Biochemist: The target is holo-[acyl-carrier-protein] synthase from Thermotogota.

Target sequence: MSKIGIDIVDMERLTPQMIDRIRMRVFSKSEIAEMEALKNPRRRIEYFAGRFAAKEAFFKALGIGIFNTVLDQVEVLADETGRPYLRVSEAVRSAYIGEYASCSVSISHDGSYAVAVVLLEK

Starting binder: DEFEEALEKLKKELGPAVMIYPLPDDEEGVPILVSKKGKLTLFEFKSEEEVIENVKTIIEKVR

A model of the two together, with the target as the first chain:
């Protein structure tokens, strides 16, 4: 049985100050390195919004309703071609992904919105 | 504990479409990130006790 999650983030309410306050709690060191390699502030906001939307889509696909979800343990990174992929901690994998053979993600931006879709397949 | 009960109350009152993220505390306080319909709101509190005392304020601001 496959599961799907979708999420949208509106970038108009995201400020550099807000992102600076929370990025170290939301992102892993690898994600921070990817974001900081982007010199354009607008692209950093797009990076945050897209990756956050992807993490939310992942939790929605799994039906996780706990408030203390560890956001930085579900990494959304770029491969060699720039495509996003999910990399999850062993804790998250043991608890949730062991039933699923693959996790796929896609991210898109248009206007002020980032949208992400996550598909979990057995 | 009382903090987790407060977070459960927020989730229940705000509905299944709202995601609530109590982020790790630091010396600046207890950040609570709330996501509703694509909109992210960051709340800053001095302590978990202050979050408990302000559940209604959070609900009013997110609604």
């Amino acid at each position: 049985m496959s599961k799907i999650g979708i999420d949208i983030v509106d970038m108009e309410r995201l400020t550099p100050q807000m992102i600076d306050r929370i990025r170290m709690r939301v992102f892993s060191k690898s994600e921070i390195a990817e974001m900081e390699a982007l010199k354009n502030p607008r692209r950093r906001i797009e990076y945050f919004a897209g990756r956050f939307a992807a993490k939310e889509a992942f939790f929605k696909a799994l039906g996780i309703g706990i408030f203390n979800t560890v956001l930085d343990q579900v990494e959304v990174l770029a491969d060699e071609t720039g495509r996003p992929y999910l990399r999850v901690s062993e804790a998250v994998r043991s608890a949730y992904i062991g039933e699923y053979a693959s996790c796929s993600v896609s991210i898109s931006h248009d206007g002020s919105y980032a949208v992400a879709v996550v598909l979990l397949e057995k | 504990d009382e903090f987790e009960e407060a977070l459960e109350k927020l989730k229940k009152e705000l509905g299944p479409a709202v995601m609530i993220y109590p982020l790790p505390d630091d010396e600046e306080g207890v950040p609570i990130l709330v996501s509703k319909k694509g909109k992210l709101t960051l709340f800053e509190f001095k302590s978990e006790e202050e979050v408990i005392e302000n559940v209604k304020t959070i609900i009013e601001k997110v609604r």

Structural biologist: Every structure here is predicted, and every statement about binding rests on a computed assessment of the interface, not a measurement.

Biochemist: What does Ile20Val/Leu23Tyr/Asp26Ser do to the starting binder?

Structural biologist: It is predicted to impair binding. The binder's loop residue Leu23 lies against target Ile22 and Arg25, and tyrosine keeps neither contact. Ser26 lacks the charge for the aspartate's salt bridges to target Arg21 and Arg25. Val20 reaches Arg25, but the binder shifts and its Tyr21 loses a hydrogen bond to target Glu56. The starting design remains the parent, the sequence we build on.

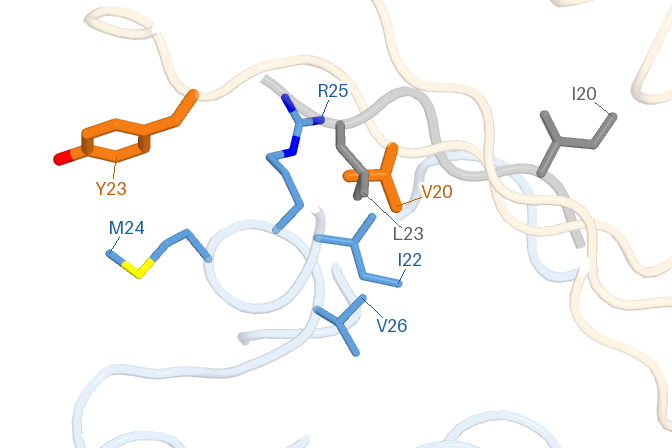
Ile20Val and Leu23Tyr near target Ile22 and Arg25, with the old binder laid onto the new pose, old side chains gray, new ones orange and target residues blue. Throughout, dashed lines are the polar contacts of just the one model drawn; the text follows the consensus of the predictions, so the two can differ.

Biochemist: How does Glu2Lys/Glu4Leu/Gly29Asp compare?

Structural biologist: Predicted binding is improved, and this becomes the parent. In the first helix, position 2 stays clear of the target and position 4 still only grazes target Phe67. In the loop, Asp29 forms a salt bridge to target Arg21 that glycine cannot. Binder Asp25 also pairs with Arg21, while Asp26 and Glu28 let go of it. This rearrangement of charges may explain the gain, though no substitution is tested alone.

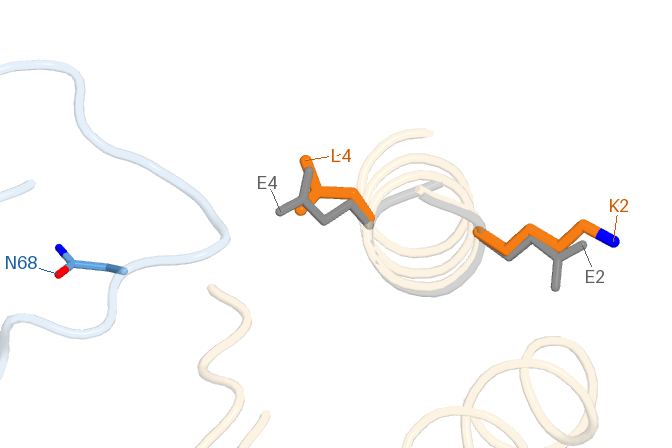
Glu4Leu and Glu2Lys, shown with target Asn68.

Biochemist: Next comes Ile20Trp/Leu33Lys, in the first and second strands.

Structural biologist: The variant is far less likely to bind, by the model, and has no reliable placement. In the parent, Ile20 touches target Ile66 and shares a backbone hydrogen bond with Phe67, while Leu33 rests on target Ile22 and Phe52. Tryptophan may be too bulky, and lysine would put a charge against a hydrophobic surface.

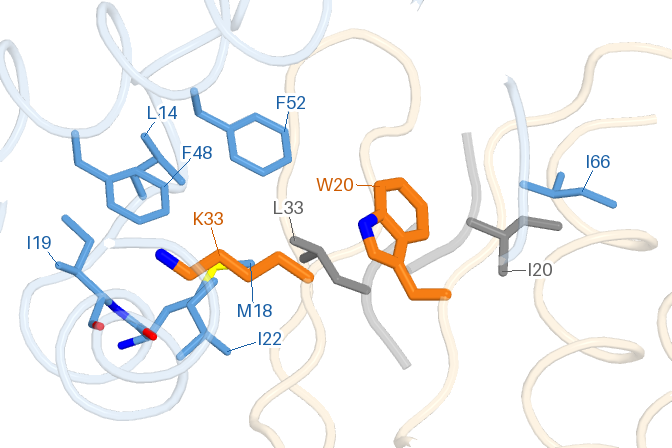
Ile20Trp and Leu33Lys laid onto the parent's pose, with target Ile22, Phe52 and Ile66.

Biochemist: And Leu4Asn/Tyr21Phe/Pro24Ser?

Structural biologist: The modelled interaction gets much weaker. Tyr21, in the binder's first strand, contacts target Phe52, Phe59, Asn68 and Leu71 and hydrogen-bonds to Glu56. Phenylalanine lacks the hydroxyl and holds none of those contacts as the binder moves. Ser24 loses the proline's backbone hydrogen bond to target Arg25, and Asn4 makes no lasting contact. I suspect the hydroxyl helps position the ring.

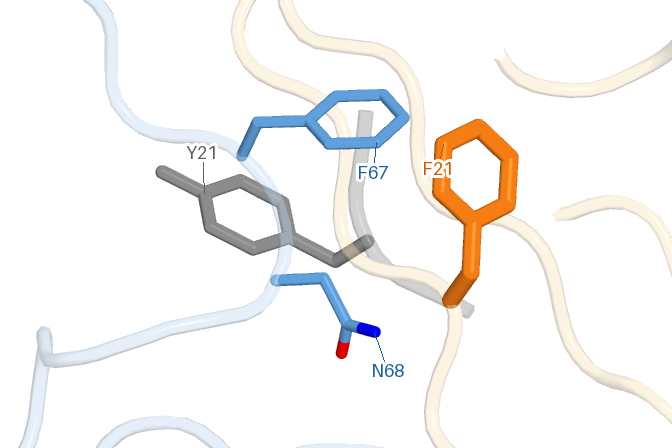
Tyr21Phe near target Phe67 and Asn68, with the old binder laid onto the new pose.

Biochemist: What happens with Leu23Ala/Leu33Thr/Glu44Ile?

Structural biologist: Predicted binding is greatly reduced, and the model cannot settle on a pose. Both leucines normally cover target Ile22, and their smaller replacements would offer it less hydrophobic surface. In the third strand, isoleucine also removes Glu44's salt bridge to target Arg21. Any of these losses could matter.

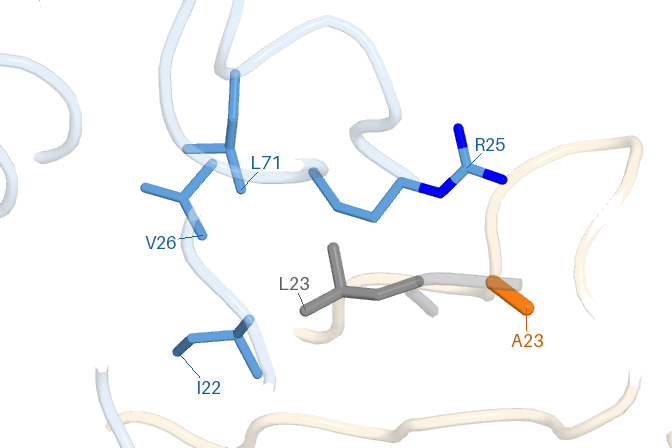
Leu23Ala laid onto the parent's pose beside target Ile22, Arg25, Val26 and Leu71.

Biochemist: This round has Asp29Tyr/Ser35Ile.

Structural biologist: That pair is predicted to impair binding severely, leaving no trustworthy complex. Tyrosine cannot replace Asp29's salt bridge to target Arg21. Ser35, in the second strand, hydrogen-bonds to target Glu56, and isoleucine would probably crowd that carboxylate while offering it no partner.

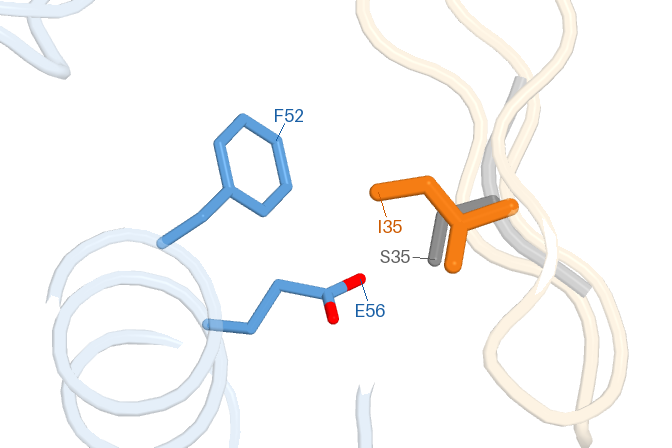
Ser35Ile with target Phe52 and Glu56.

Biochemist: What about Lys9Glu/Met19Phe?

Structural biologist: Predicted binding is much weaker. Position 9 has no stable contact with either charge. Met19, in the first strand, lies against target Gly65, whereas Phe19 makes a backbone hydrogen bond to Asn68 in a displaced pose. The binder's first helix loses contacts with target Ile66 and Phe67. Flexible methionine may fit this loop more easily than a rigid ring.

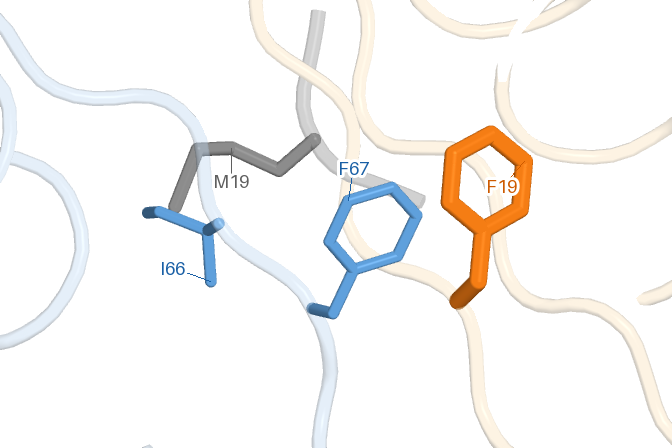
Met19Phe near target Ile66 and Phe67, with the old binder laid onto the new pose.

Biochemist: Suppose we take Glu8Asp/Tyr21Phe/Gly38Ile.

Structural biologist: By the model, it is much less likely to bind, and no dependable pose emerges. The hydroxyl that Tyr21 offers target Glu56 is missing again. Aspartate shortens a side chain that reaches target Phe67, and isoleucine may strain the loop where Gly38 makes a backbone hydrogen bond to target Asp10. Suspicion of Tyr21Phe grows, but it has company both times.

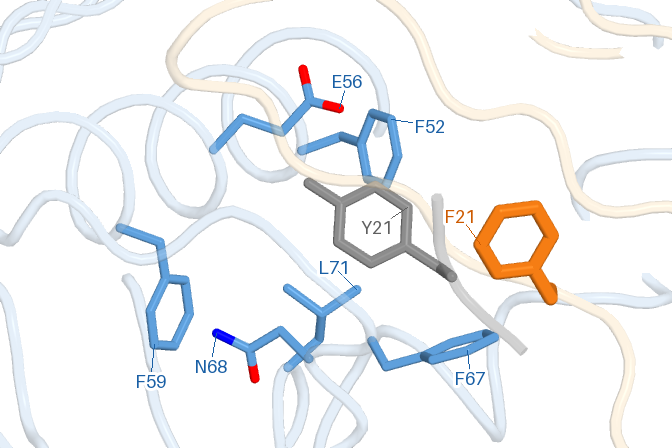
Tyr21Phe among target Phe52, Glu56, Phe59 and Leu71.

Biochemist: Where does Lys11Tyr/Glu44Asn leave us?

Structural biologist: With a much weaker modelled interaction. Tyr11, in the first helix, touches target Ile66 just as lysine does, although binder Ile20 loses that contact. Asn44 hydrogen-bonds to target Arg21, replacing the glutamate's salt bridge and packing. A neutral amide may be a poorer partner for arginine than a carboxylate.

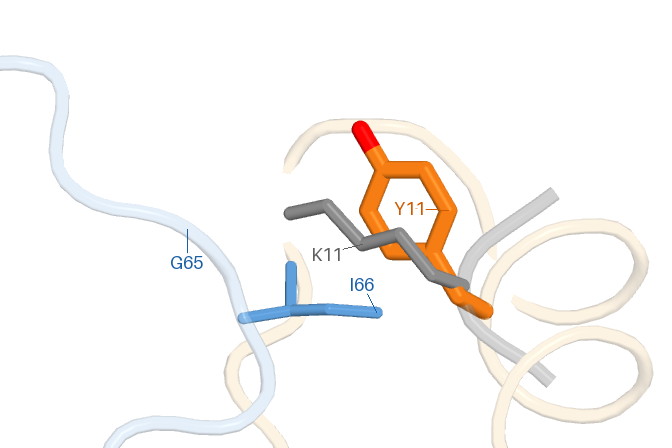
Lys11Tyr beside target Gly65 and Ile66.

Biochemist: And Leu7Ala/Pro31Leu?

Structural biologist: Predicted binding is sharply reduced. Ala7 still touches target Phe67, and Leu31, in the second strand, lies against target Arg21 and Arg25, where proline only brushes Arg21. However, the binder shifts, and its Glu8, Lys11 and Ile20 lose contacts with target Phe67 or Ile66. The local gain seems to come with a poorer overall fit.

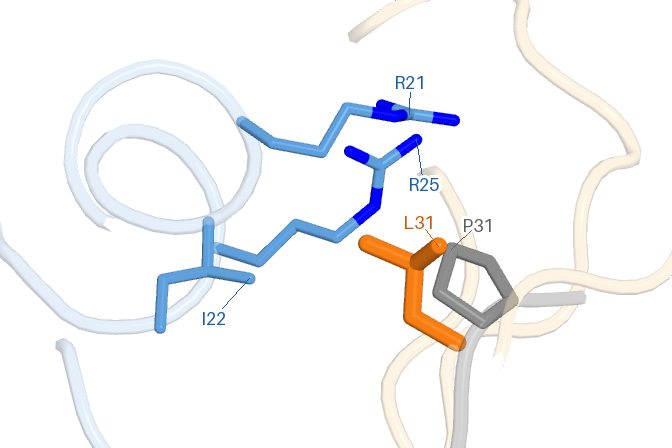
Pro31Leu with target Arg21, Ile22 and Arg25.

Biochemist: How does Pro24Glu/Glu44Arg fare?

Structural biologist: It is predicted to impair binding heavily. Arg44 puts a positive charge beside target Arg21, likely turning attraction into repulsion. Glu24 might seem suited to target Arg25, but it hardly reaches it, and the proline's backbone hydrogen bond disappears. Binder Ile20 also loses its hold on target Ile66 and Phe67.

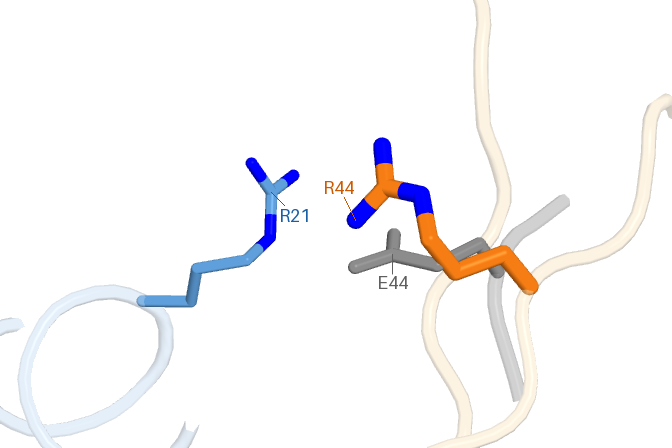
Glu44Arg beside target Arg21.

Biochemist: Now Glu8Lys/Asp26Trp/Thr41Met.

Structural biologist: Here predicted binding is weaker. Lys8 gives up the glutamate's contact with target Phe67, and position 41 stays out of the interface. Trp26 trades a salt bridge to target Arg25 for packing against Met24 and Arg25. Binder Asp29 picks up a bridge to Arg25, but Asp25 loses its bridge to target Arg21. The new contacts apparently fail to offset the losses.

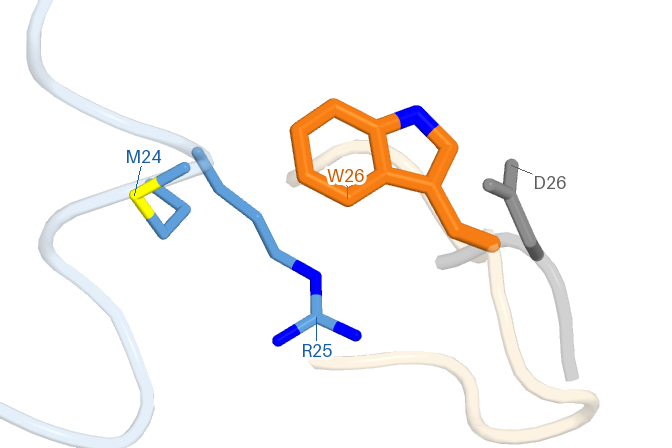
Asp26Trp with target Met24 and Arg25.

Biochemist: What is the prediction for Leu23Lys/Leu40Lys?

Structural biologist: Far weaker binding is predicted, with no credible docked arrangement. Leu23 normally meets target Ile22 and Arg25, and Leu40, in the third strand, meets target Leu14 and Phe52. Lysines would bring charge into both hydrophobic contacts, and Lys23 might also repel the arginine.

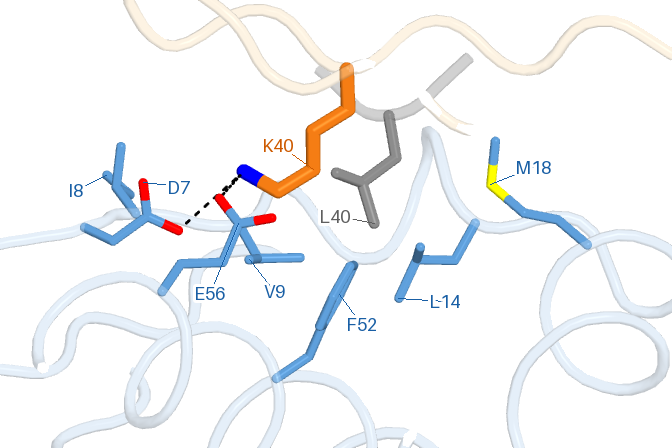
Leu40Lys with target Val9, Leu14, Met18 and Phe52.

Biochemist: And the aromatic pair Leu40Phe/Glu44Tyr?

Structural biologist: The modelled interaction weakens greatly. Phe40 keeps target Leu14 and Phe52 and adds Val9 and Met18. Tyr44 lies against target Arg21 and hydrogen-bonds to it, but the salt bridge is gone. Binder Leu7 and Glu8 also leave target Phe67. The missing negative charge is a plausible cause, so I cannot say that position 40 rejects phenylalanine.

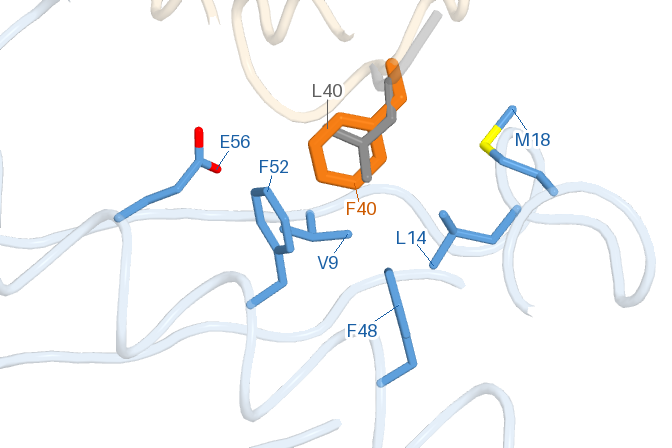
Leu40Phe among target Val9, Leu14, Met18 and Phe52.

Biochemist: What follows from Leu4Ile/Leu23Phe/Thr57Glu?

Structural biologist: Predicted binding is reduced. Phe23 preserves the contacts with target Ile22 and Arg25, adding Leu71 and a backbone hydrogen bond to Arg25. Neither Ile4 nor Glu57, in the second helix, engages the target, and binder Ile20 slips off target Ile66. These contacts do not readily explain the decline.

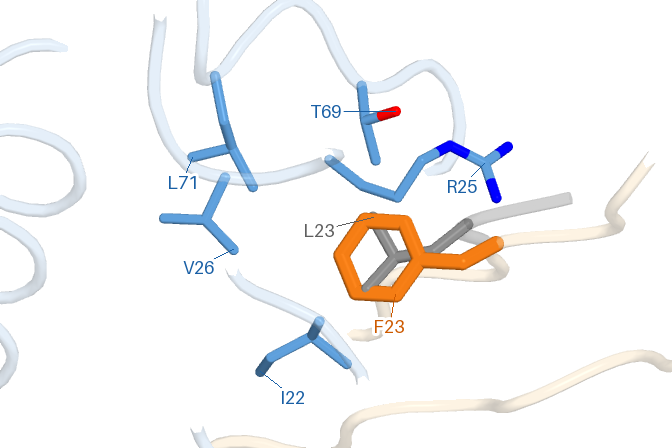
Leu23Phe with target Ile22, Arg25 and Leu71.

Biochemist: The next round is Val18Tyr/Pro24Arg/Lys39Arg.

Structural biologist: The variant is less likely to bind, by the model. Tyr18 loses the valine's faint contact with target Gly65 and Ile66. Arg24, like serine and glutamate there, lacks the backbone hydrogen bond to target Arg25, so proline may help shape this loop. Lys39 only skims target Asp10, while Arg39 lies against Arg13 despite their like charges. Binder Ile20 also comes away from target Ile66 and Phe67.

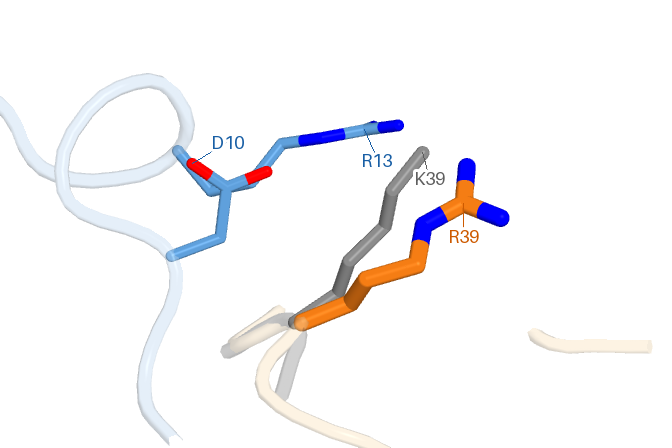
Lys39Arg near target Asp10 and Arg13.

Biochemist: What about Pro31Arg/Leu33Glu, both in the second strand?

Structural biologist: Predicted binding falls steeply, and the binder's position becomes uncertain. Arg31 would add positive charge near target Arg21, and Glu33 would press a carboxylate against target Ile22 and Phe52. Lysine, threonine and glutamate at 33 all accompany the loss of a reliable pose, which suggests a need for hydrophobic packing.

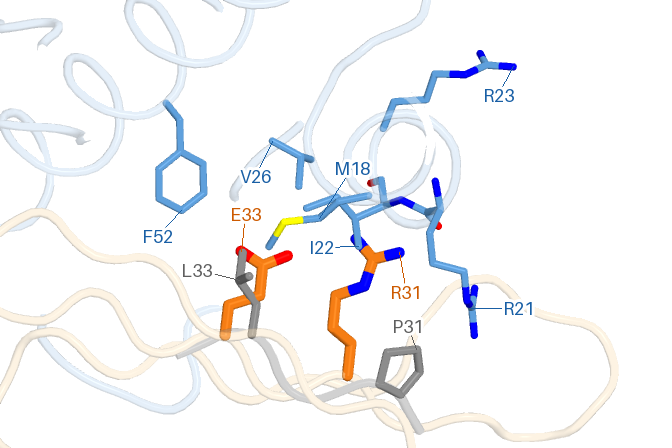
Leu33Glu and Pro31Arg laid onto the parent's pose, with target Arg21, Ile22 and Phe52.

Biochemist: And Asp25Phe/Lys39Arg?

Structural biologist: The modelled interaction gets stronger, making this the new parent. In the loop, Phe25 exchanges a salt bridge to target Arg21 for packing against Arg21 and Arg25, plus a backbone hydrogen bond to Arg25. An aromatic ring can suit arginine's flat charged group and hydrocarbon stem. Arg39 again touches target Arg13. Binder Ile20 gains a backbone hydrogen bond to target Gly65, while Leu7 and Glu8 leave Phe67. Since Lys39Arg also appears in a variant with weaker predicted binding, Phe25 is the tempting explanation, but nothing isolates it.

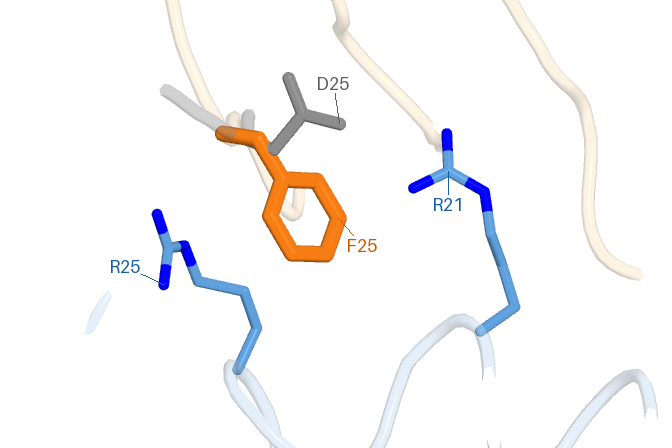
Asp25Phe beside target Arg21 and Arg25.

Biochemist: On that parent, what does Met19Leu/Leu33Phe/Arg39His do?

Structural biologist: It is predicted to impair binding greatly. Leu19 touches target Phe67 in place of the methionine's Phe59 and Gly65, and His39 leaves target Arg13 and barely reaches Asp10. Phe33 adds target Met18 and Phe48 to Ile22 and Phe52, but binder Tyr21 loses Phe52 and Phe59. The larger side chain at 33 may displace that tyrosine, though the change at 19 could too.

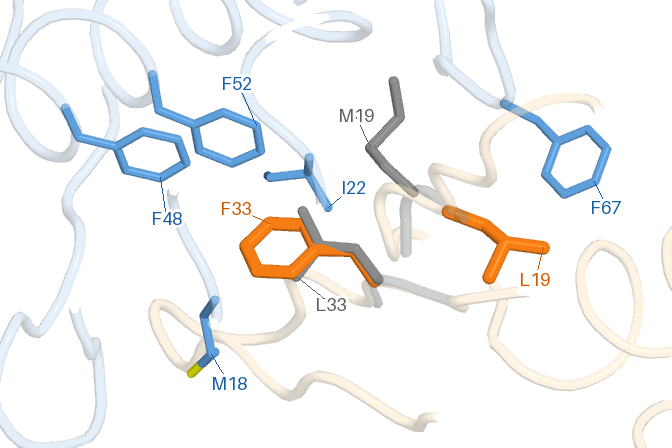
Met19Leu and Leu33Phe with target Met18, Ile22, Phe48, Phe52 and Phe67, the old binder laid onto the new pose.

Biochemist: Which design comes out best overall?

Structural biologist: The one carrying Glu2Lys/Glu4Leu/Asp25Phe/Gly29Asp/Lys39Arg. Its predicted binding is far stronger than the starting binder's, and the model is confident about its interface.

Final sequence: DKFLEALEKLKKELGPAVMIYPLPFDEEDVPILVSKKGRLTLFEFKSEEEVIENVKTIIEKVR

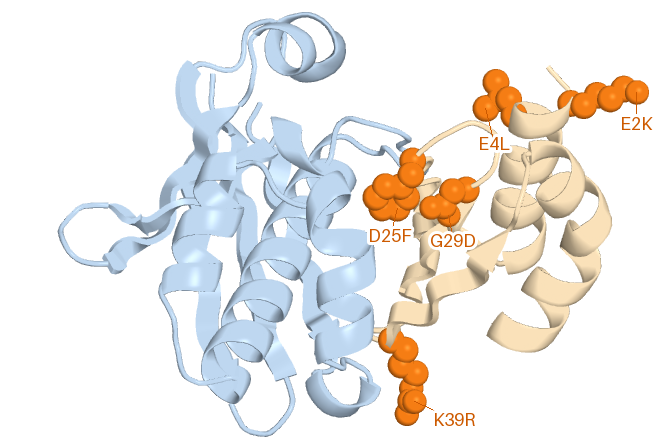
The final complex, with the target pale blue, the binder pale orange and side chains that differ from the start as orange spheres.

Biochemist: So what does this target want from a binder?

Structural biologist: The predictions favor a hydrophobic center on the binder's strands and adjoining loop, with leucines at 23, 33, 40 and 42 covering target Leu14, Met18, Ile22 and Phe52. They favor tyrosine at 21 and serine at 35, both hydrogen-bonding to target Glu56. Binder Met19 through Pro22 follow the target's loop from Gly65 to Asn68, helped by backbone hydrogen bonds from Ile20. Around target Arg21 and Arg25, the preferred combination is acids at 29 and 44, proline at 24 and phenylalanine at 25. Glycine at 38 holds a backbone hydrogen bond to target Asp10.

They disfavor charged or smaller side chains in place of the central leucines, removing the hydroxyl at 21 or 35, and losing the acid at 44. Larger aromatics at 23, 33 and 40 can add contacts, yet none of those variants improves predicted binding. Because the substitutions come in groups, each preference for a single position remains an inference.